# Nanobody variants against a Roadblock/LAMTOR2 domain-containing protein

Target, a Roadblock/LAMTOR2 domain-containing protein from candidate bacterial phyla (possibly a single domain of it): MIKEILEKIMEISGVKGVEAITKDGLVIEKLFYENETSDVLGAMVAKINREMEMSIGRSTDTLPIFSTIYTNKHEVLFISKEKFIIVVLAEKNVNIGALIIQIKSVASQIQSQI

Starting binder, a 122-residue nanobody: EVQLVESGGGLVQPGRSLTLSCAASGFVLDKYLMGWYRQAPGKQRELVALIYRGNQGYADSVKGRFTISRDNAKNSIYLQMNSLRPEDTALYYCAKVTFNYVSTGTSPDDYWGQGTQVTVSS

Folding the sequences together gives this model.
């Protein structure tokens, strides 16, 4: 069920992978072309998200947080919900607008099921 | 009852082209991650190209020379191989693969064809 919801993100050109993780960084479900990247990515995002939530606050006005991180080769996008984070790894030429819309949709669908 | 049947291999001279075909039966190919892999004598099987929906990917060694494509009406994928080199000599496999294990091709849910031989030699 969660896997099928995440597949929608993999349909977007330029996406390298997607995962749903716990707030502590444990992988709930993932779809990646290269498995090694997903392990490091989830832990990194969970740590960054925790520091952001601690610094910005956790009021309803500031959540969910949607964030983009640029690396040398890729873009990392994530949206934080109360119980999980959706993390997407994409190439720099990805259609960001389309990807953000799909990430938000996928996050809402997963939230309604848990 | 999943079947993958490769064809189109052969002996060709360096610099020439070949097109490999893979016909799928028992599933709708468009819904799944499909790939071409190759295994040269004495080497491990390696990923050549992937296709998923409208997305394609290629190994660095073949970028710009090989093109993967899909024909949904024929439930088939193709590998157009241009500018062939002796190092492209290998047994080429069509595969239905799973995310997360793509480069290794080691998932028990993966399905493989029998392979078609491509030999590039003077």
């Amino acid at each position: 069920m969660i896997k099928e919801i995440l597949e929608k993100i993999m349909e977007i050109s330029g996406v390298k992978g997607v995962e749903a993780i716990t707030k502590d960084g444990l992988v709930i479900e993932k779809l990646f072309y290269e498995n090694e990247t997903s392990d490091v990515l989830g832990a990194m995002v969970a740590k960054i998200n925790r520091e952001m939530e601690m610094s910005i606050g956790r009021s309803t006005d500031t959540l969910p947080i949607f964030s983009t991180i640029y690396t040398n080769k890729h873009e990392v996008l994530f949206i934080s919900k109360e119980k999980f984070i959706i993390v997407v790894l994409a190439e720099k030429n990805v259609n960001i607008g389309a990807l953000i819309i799909q990430i938000k949709s996928v996050a809402s669908q997963i939230q309604s099921q848990i | 009852e999943v079947q993958l049947v490769e064809s189109g291999g052969g002996l060709v001279q360096p610099g020439r082209s070949l097109t490999l075909s893979c016909a799928a039966s028992g599933f709708v190919l468009d819904k799944y991650l499909m790939g071409w892999y190759r295994q040269a004598p004495g080497k491990q099987r390696e990923l050549v190209a992937l296709i998923y929906r409208g997305n394609q990917g290629y190994a660095d060694s073949v970028k710009g020379r090989f093109t993967i494509s899909r024909d949904n009406a024929k439930n088939s994928i193709y590998l157009q191989m241009n500018s062939l080199r002796p190092e492209d000599t290998a047994l080429y496999y069509c595969a239905k693969v799973t995310f997360n294990y793509v480069s290794t091709g080691t998932s028990p849910d993966d399905y493989w064809g029998q392979g078609t031989q491509v030999t590039v030699s003077s």

The site spans a target helix bearing M10 and E11, the following loop, and the strand and loop from K30 to Y33. The nanobody contacts it through all three complementarity-determining regions (CDRs). Numbering is sequential along each chain and follows no antibody scheme.

Nothing here is measured: all structures and binding outcomes are computed. Each variant is made from and compared with the incumbent, the best design so far.

## N to Q at position 100 and V to K at position 102

Upon these CDR3 mutations, the complex is predicted to form less readily. Binder N100 hydrogen-bonds to the backbone of target K30 and F32, while V102 rests against target Y33. The variant has no reliable pose, and the effects of the longer amide and the new charge cannot be separated.

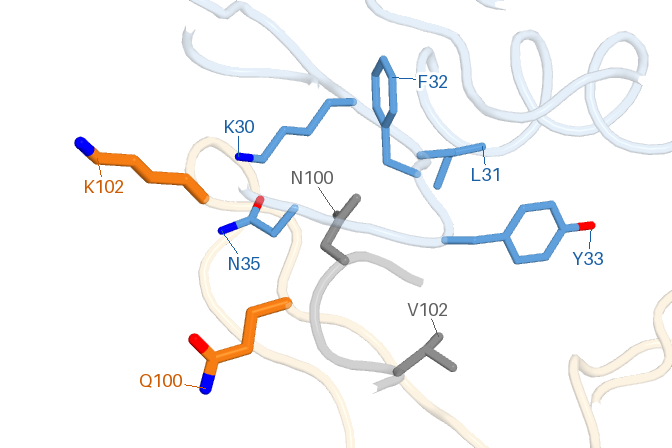
N to Q at position 100 and V to K at position 102 are overlaid on the earlier pose, with old side chains gray, new ones orange, and target K30, F32 and Y33 blue. The close-ups each come from a single predicted structure, whose polar contacts are dashed; the description keeps to bonds found in a majority of the models.

## N to F at position 100 and V to E at position 102

Carrying this pair, the binder is impaired in predicted binding and cannot be placed with confidence. A phenylalanine side chain cannot reproduce the hydrogen bonds of N100, and glutamate puts a charge where valine meets target Y33. Either could be responsible.

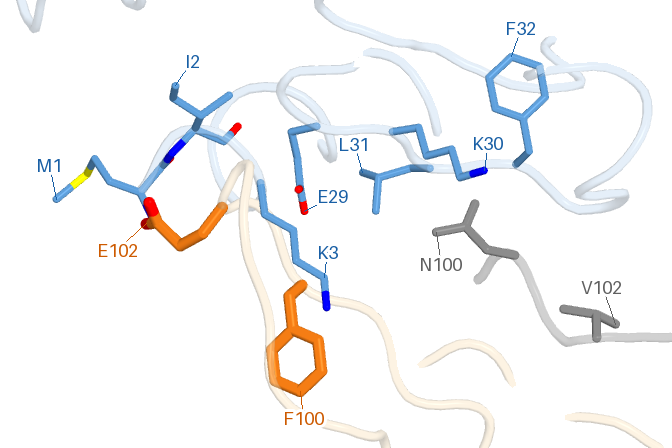
N to F at position 100 and V to E at position 102 are overlaid near target K30, L31 and F32.

## L to V at position 33

This CDR1 mutation shifts modelled binding unfavorably. Binder L33 lies against the ring of target Y33. Valine is shorter and may not reach it, although no dependable pose is available to show this.

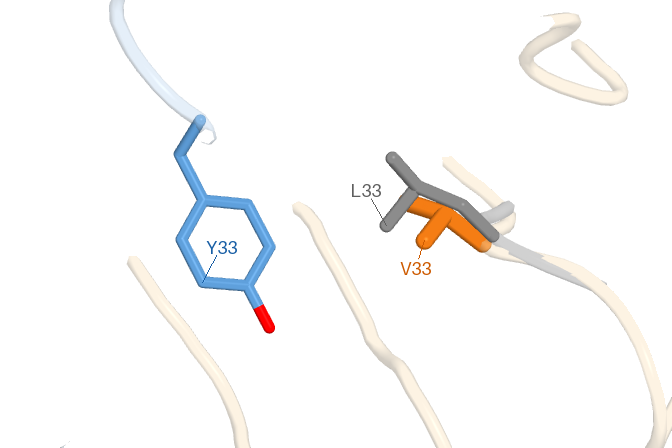
L to V at position 33 is overlaid beside target Y33.

## F to M at position 99

With methionine here, the complex is expected to form less readily. Binder F99, in CDR3, covers a hydrophobic patch formed by target M10, L31 and Y33. The variant's placement is uncertain, but a flexible chain plausibly fills this patch less well than a broad, rigid ring.

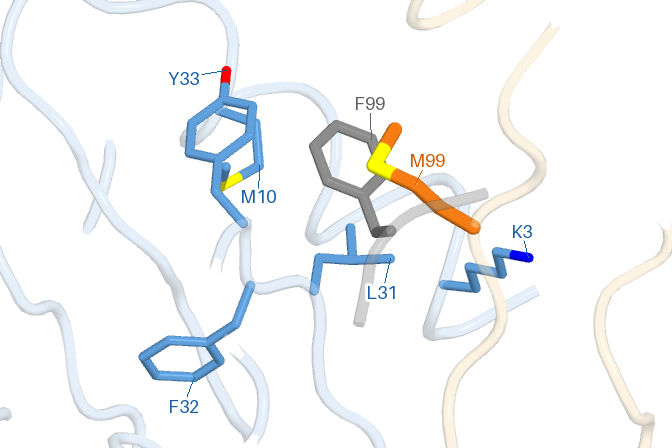
F to M at position 99 is overlaid among target M10, L31 and Y33.

## L to I at position 33 and N to F at position 100

Bearing both mutations, the binder has weaker predicted binding and no well-defined pose. Isoleucine moves the branch of the side chain that meets target Y33, and phenylalanine removes the amide that bonds to the target strand. Neither effect is isolated.

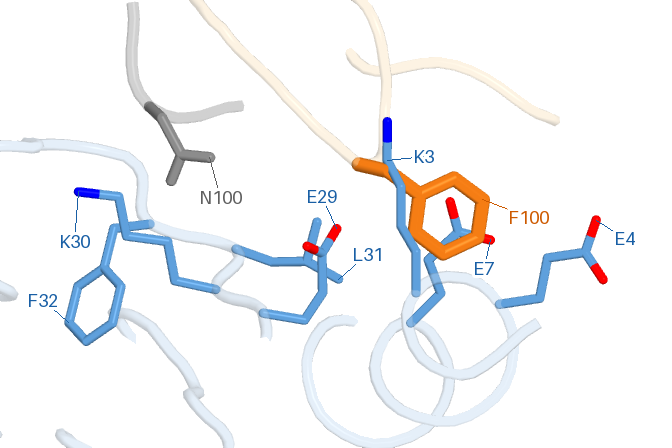
N to F at position 100 is overlaid near target E29, K30 and F32.

## R to L at position 53

Placed in the incumbent, this CDR2 mutation weakens computed binding. Binder R53 lies along target E11 and forms a salt bridge with it. The leucine variant yields no trustworthy pose, which suggests that a nonpolar side chain is a poor partner for this acidic residue.

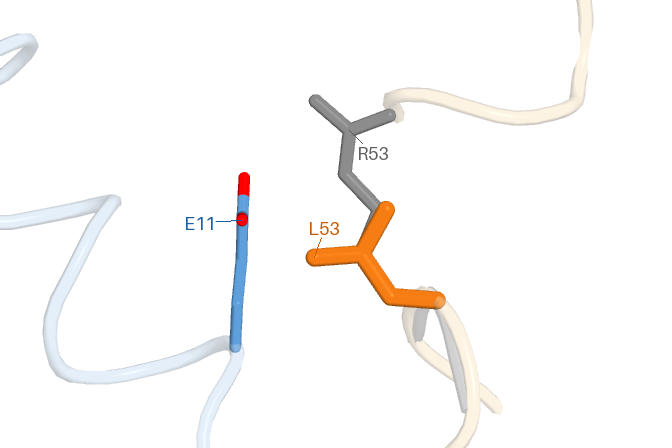
R to L at position 53 is overlaid beside target E11.

## N to D at position 55

Upon this mutation, the complex is predicted to form less readily, and its geometry is unresolved. Binder N55, in CDR2, hydrogen-bonds to the backbone of target M10 and E11. Aspartate has a similar shape but cannot donate to backbone carbonyls, and its charge may be unwelcome near E11.

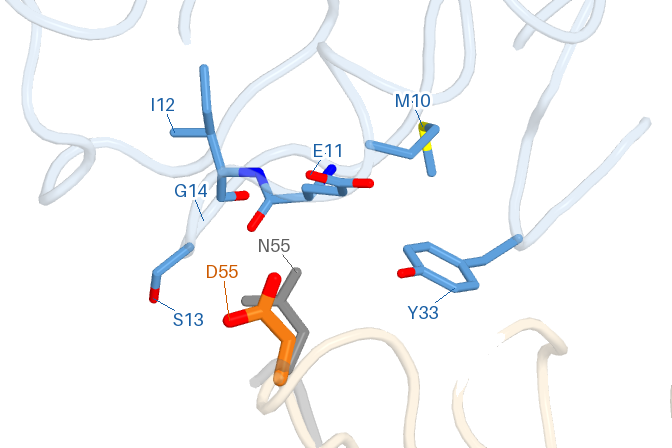
N to D at position 55 is overlaid beside target M10 through G14.

## Y to L at position 52 and R to S at position 53

With this pair, the binder falls below the incumbent in modelled binding. The mutations remove the ring that contacts target M10 and the charge that pairs with target E11. The smaller side chains may engage the helix poorly, but their contacts cannot be assigned.

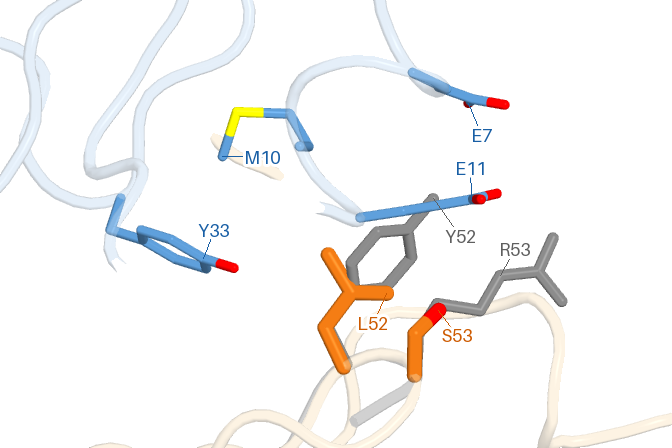
Y to L at position 52 and R to S at position 53 are overlaid near target E7, M10 and E11.

## N to Q at position 55 and F to I at position 99

These mutations shift predicted binding unfavorably, so the starting design remains the incumbent. Glutamine may overshoot the backbone of target M10 and E11, while isoleucine offers the hydrophobic patch less surface. Without a reliable pose, both explanations are tentative.

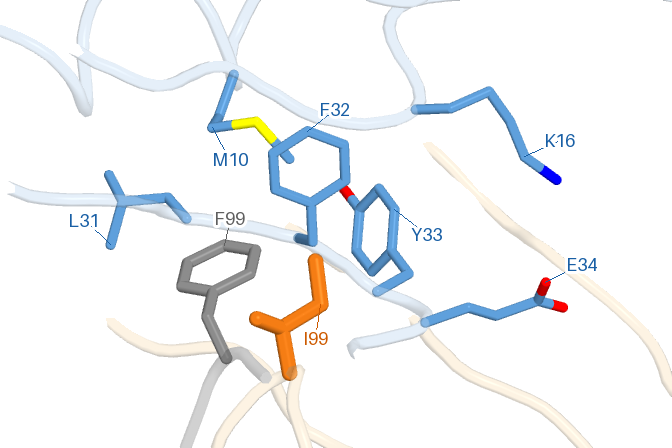
F to I at position 99 is overlaid among target M10, L31 and Y33.

## G to N at position 57

Upon this CDR2 mutation, the complex is predicted to form far more readily, and the variant becomes the incumbent. Glycine makes no consistent contact, whereas N57 hydrogen-bonds to target K16 and leans on target Y33. Binder N55 also gains packing against target E11 and I12 and a hydrogen bond to the I12 backbone. The new side chain thus appears both to add an anchor and to help seat the neighboring part of CDR2.

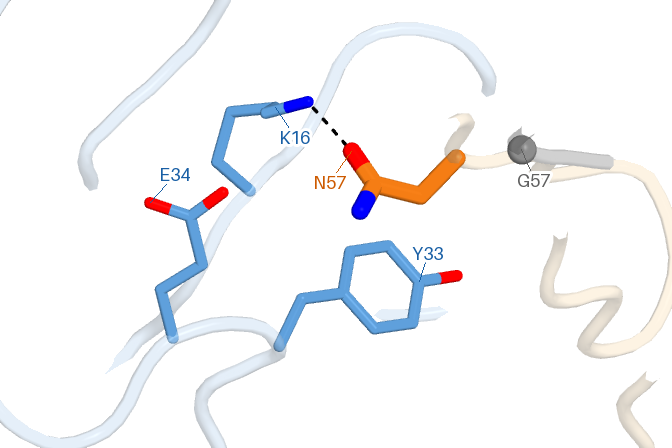
G to N at position 57 is shown with target K16, Y33 and E34.

## R to K at position 53 and Q to P at position 56

Carrying these mutations, the binder is improved in predicted binding, and both join N57 in the new incumbent. K53 still lies against target E11, though without the salt bridge. Q56 only grazes target Y33, and P56 grazes target S13 as well. Binder N55 loses a hydrogen bond to target Y33.

These contacts do not explain the gain. Proline may stiffen the CDR2 turn in a useful shape, but neither mutation is tested alone.

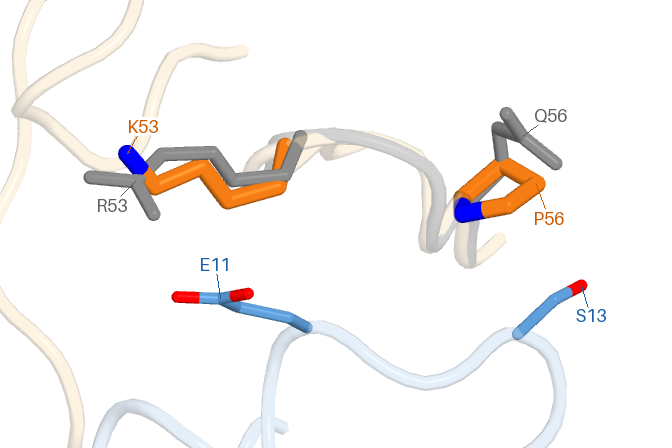
R to K at position 53 and Q to P at position 56 are shown with target E11 and S13.

## K to D at position 53 and N to S at position 57

Placed in the incumbent, this pair sharply weakens computed binding and leaves no credible pose. Aspartate would face the like charge of target E11, and serine may be too short to reach target K16 and Y33 as N57 does. The share of each is unknown.

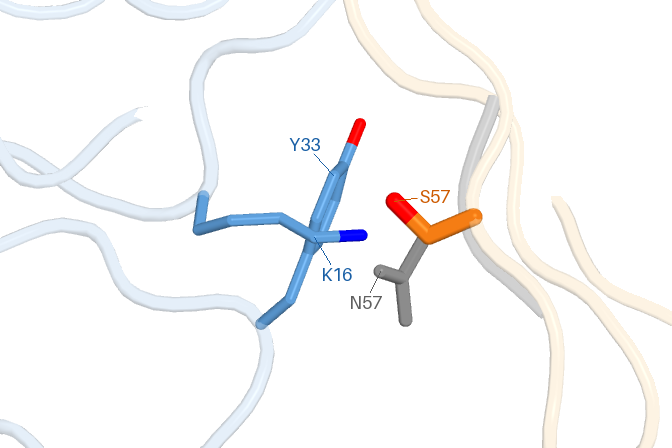
N to S at position 57 is overlaid beside target K16 and Y33.

## T to S at position 106

After this CDR3 mutation, the complex is expected to form about as readily, and the incumbent stands. Neither residue holds a lasting contact with the target, so the lost methyl group probably matters little.

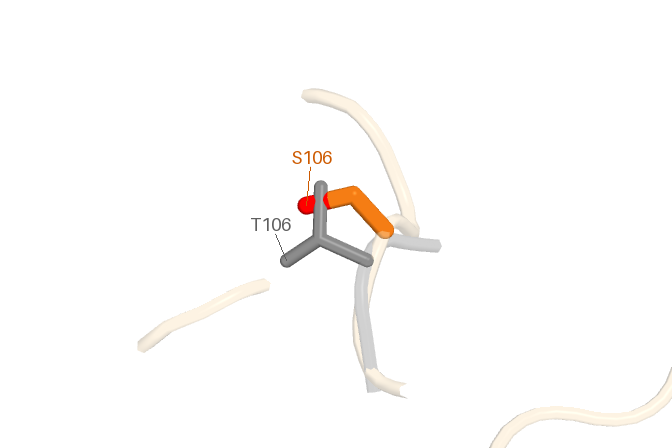
T to S at position 106 is shown, with no target residue close enough to draw.

## I to F at position 51 and G to T at position 54

Carrying this pair, the binder is impaired in modelled binding. Position 51 only brushes target Y33 with either residue. G54 lightly touches target E11 and S13, whereas T54 hydrogen-bonds to the E11 backbone. The contacts therefore do not account for the decline; added bulk at either position may strain CDR2.

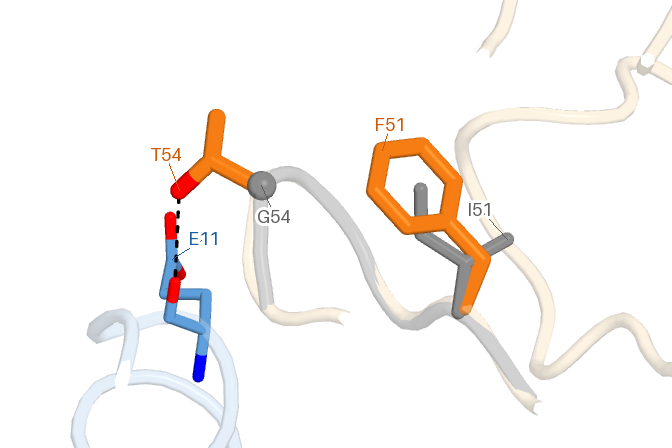
I to F at position 51 and G to T at position 54 are shown with target E11.

## F to I at position 99

On its own, this mutation greatly weakens predicted binding. F99 spans target M10, L31 and Y33, and no secure placement emerges with isoleucine. Together with the methionine result, this suggests that the patch needs the size and flat shape of a ring as well as hydrophobicity.

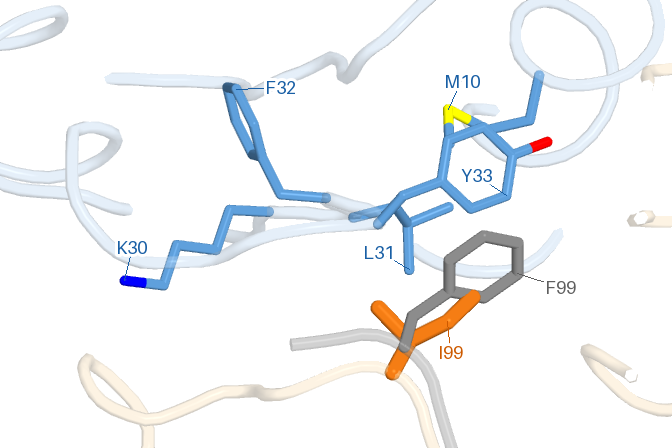
F to I at position 99 is shown with target M10, L31 and Y33.

## Y to F at position 52 and N to D at position 57

Upon these mutations, the complex is predicted to form far less readily. In the incumbent, Y52 lies across target E7, M10 and E11, and N57 engages target K16 and Y33. Although aspartate could in principle pair with K16, the variant has no convincing pose. The lost hydroxyl, a charge beside Y33, or both may be costly.

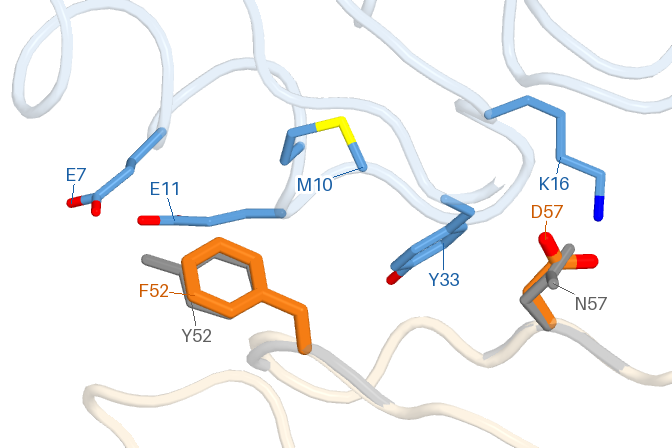
Y to F at position 52 and N to D at position 57 are overlaid near target E7, M10, E11, K16 and Y33.

## G to E at position 54

Carrying glutamate here, the binder is essentially unchanged in predicted binding, and the mutation is not kept. Like glycine, E54 only skims target E11 and S13. Binder K63 comes near the like-charged target K16, with no evident net cost.

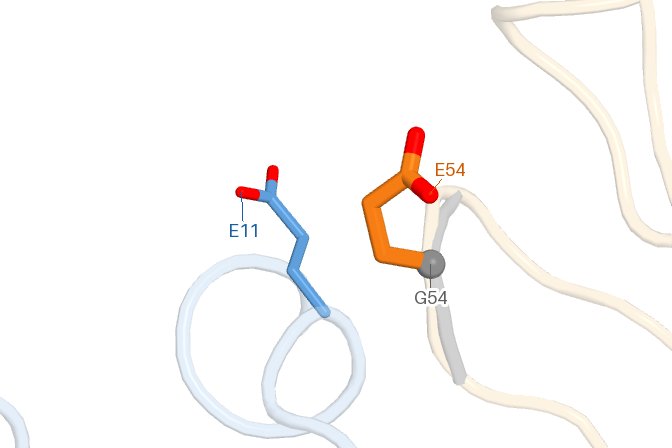
G to E at position 54 is shown with target E11.

## The final design

The best design combines R to K at position 53, Q to P at position 56 and G to N at position 57. Its predicted binding is far better than that of the start, and its interface is modelled with confidence.

Final sequence: EVQLVESGGGLVQPGRSLTLSCAASGFVLDKYLMGWYRQAPGKQRELVALIYKGNPNYADSVKGRFTISRDNAKNSIYLQMNSLRPEDTALYYCAKVTFNYVSTGTSPDDYWGQGTQVTVSS

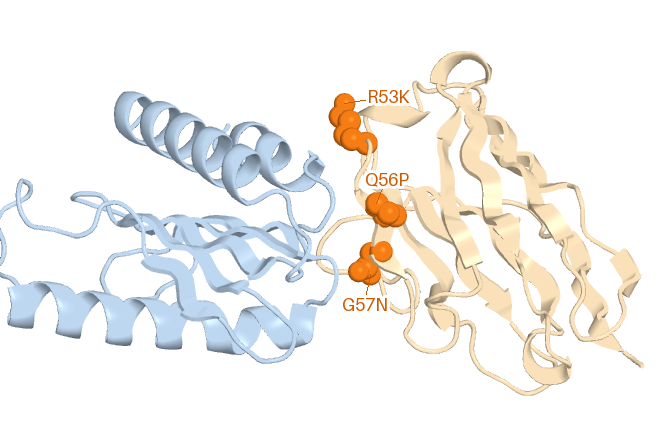
The final complex shows the target in pale blue and the binder in pale orange, with side chains that differ from the start as orange spheres.

## What the target wants

The predictions favor a binder that surrounds target Y33, here with L33, L50, N55, N57 and F99. Position 99 prefers an aromatic ring to methionine or isoleucine, and binder position 33 prefers leucine to valine.

Short, neutral amides carry much of the polar interface. N55 bonds to the target backbone at M10, I12, G14 and V15, N57 reaches target K16, and N100 bonds to the backbone of target K30 and F32. Against the helix, the predictions favor tyrosine at 52 and a long, basic side chain at 53, even without a salt bridge. The evidence for Y52, P56 and N100 comes only from paired mutations.

The predictions argue against leucine at 53, aspartate at 55 and glycine at 57 and, less directly, against aspartate at 53 or 57 and combined bulk at 51 and 54. Glutamate at 54 and serine at 106 are tolerated but bring no predicted gain.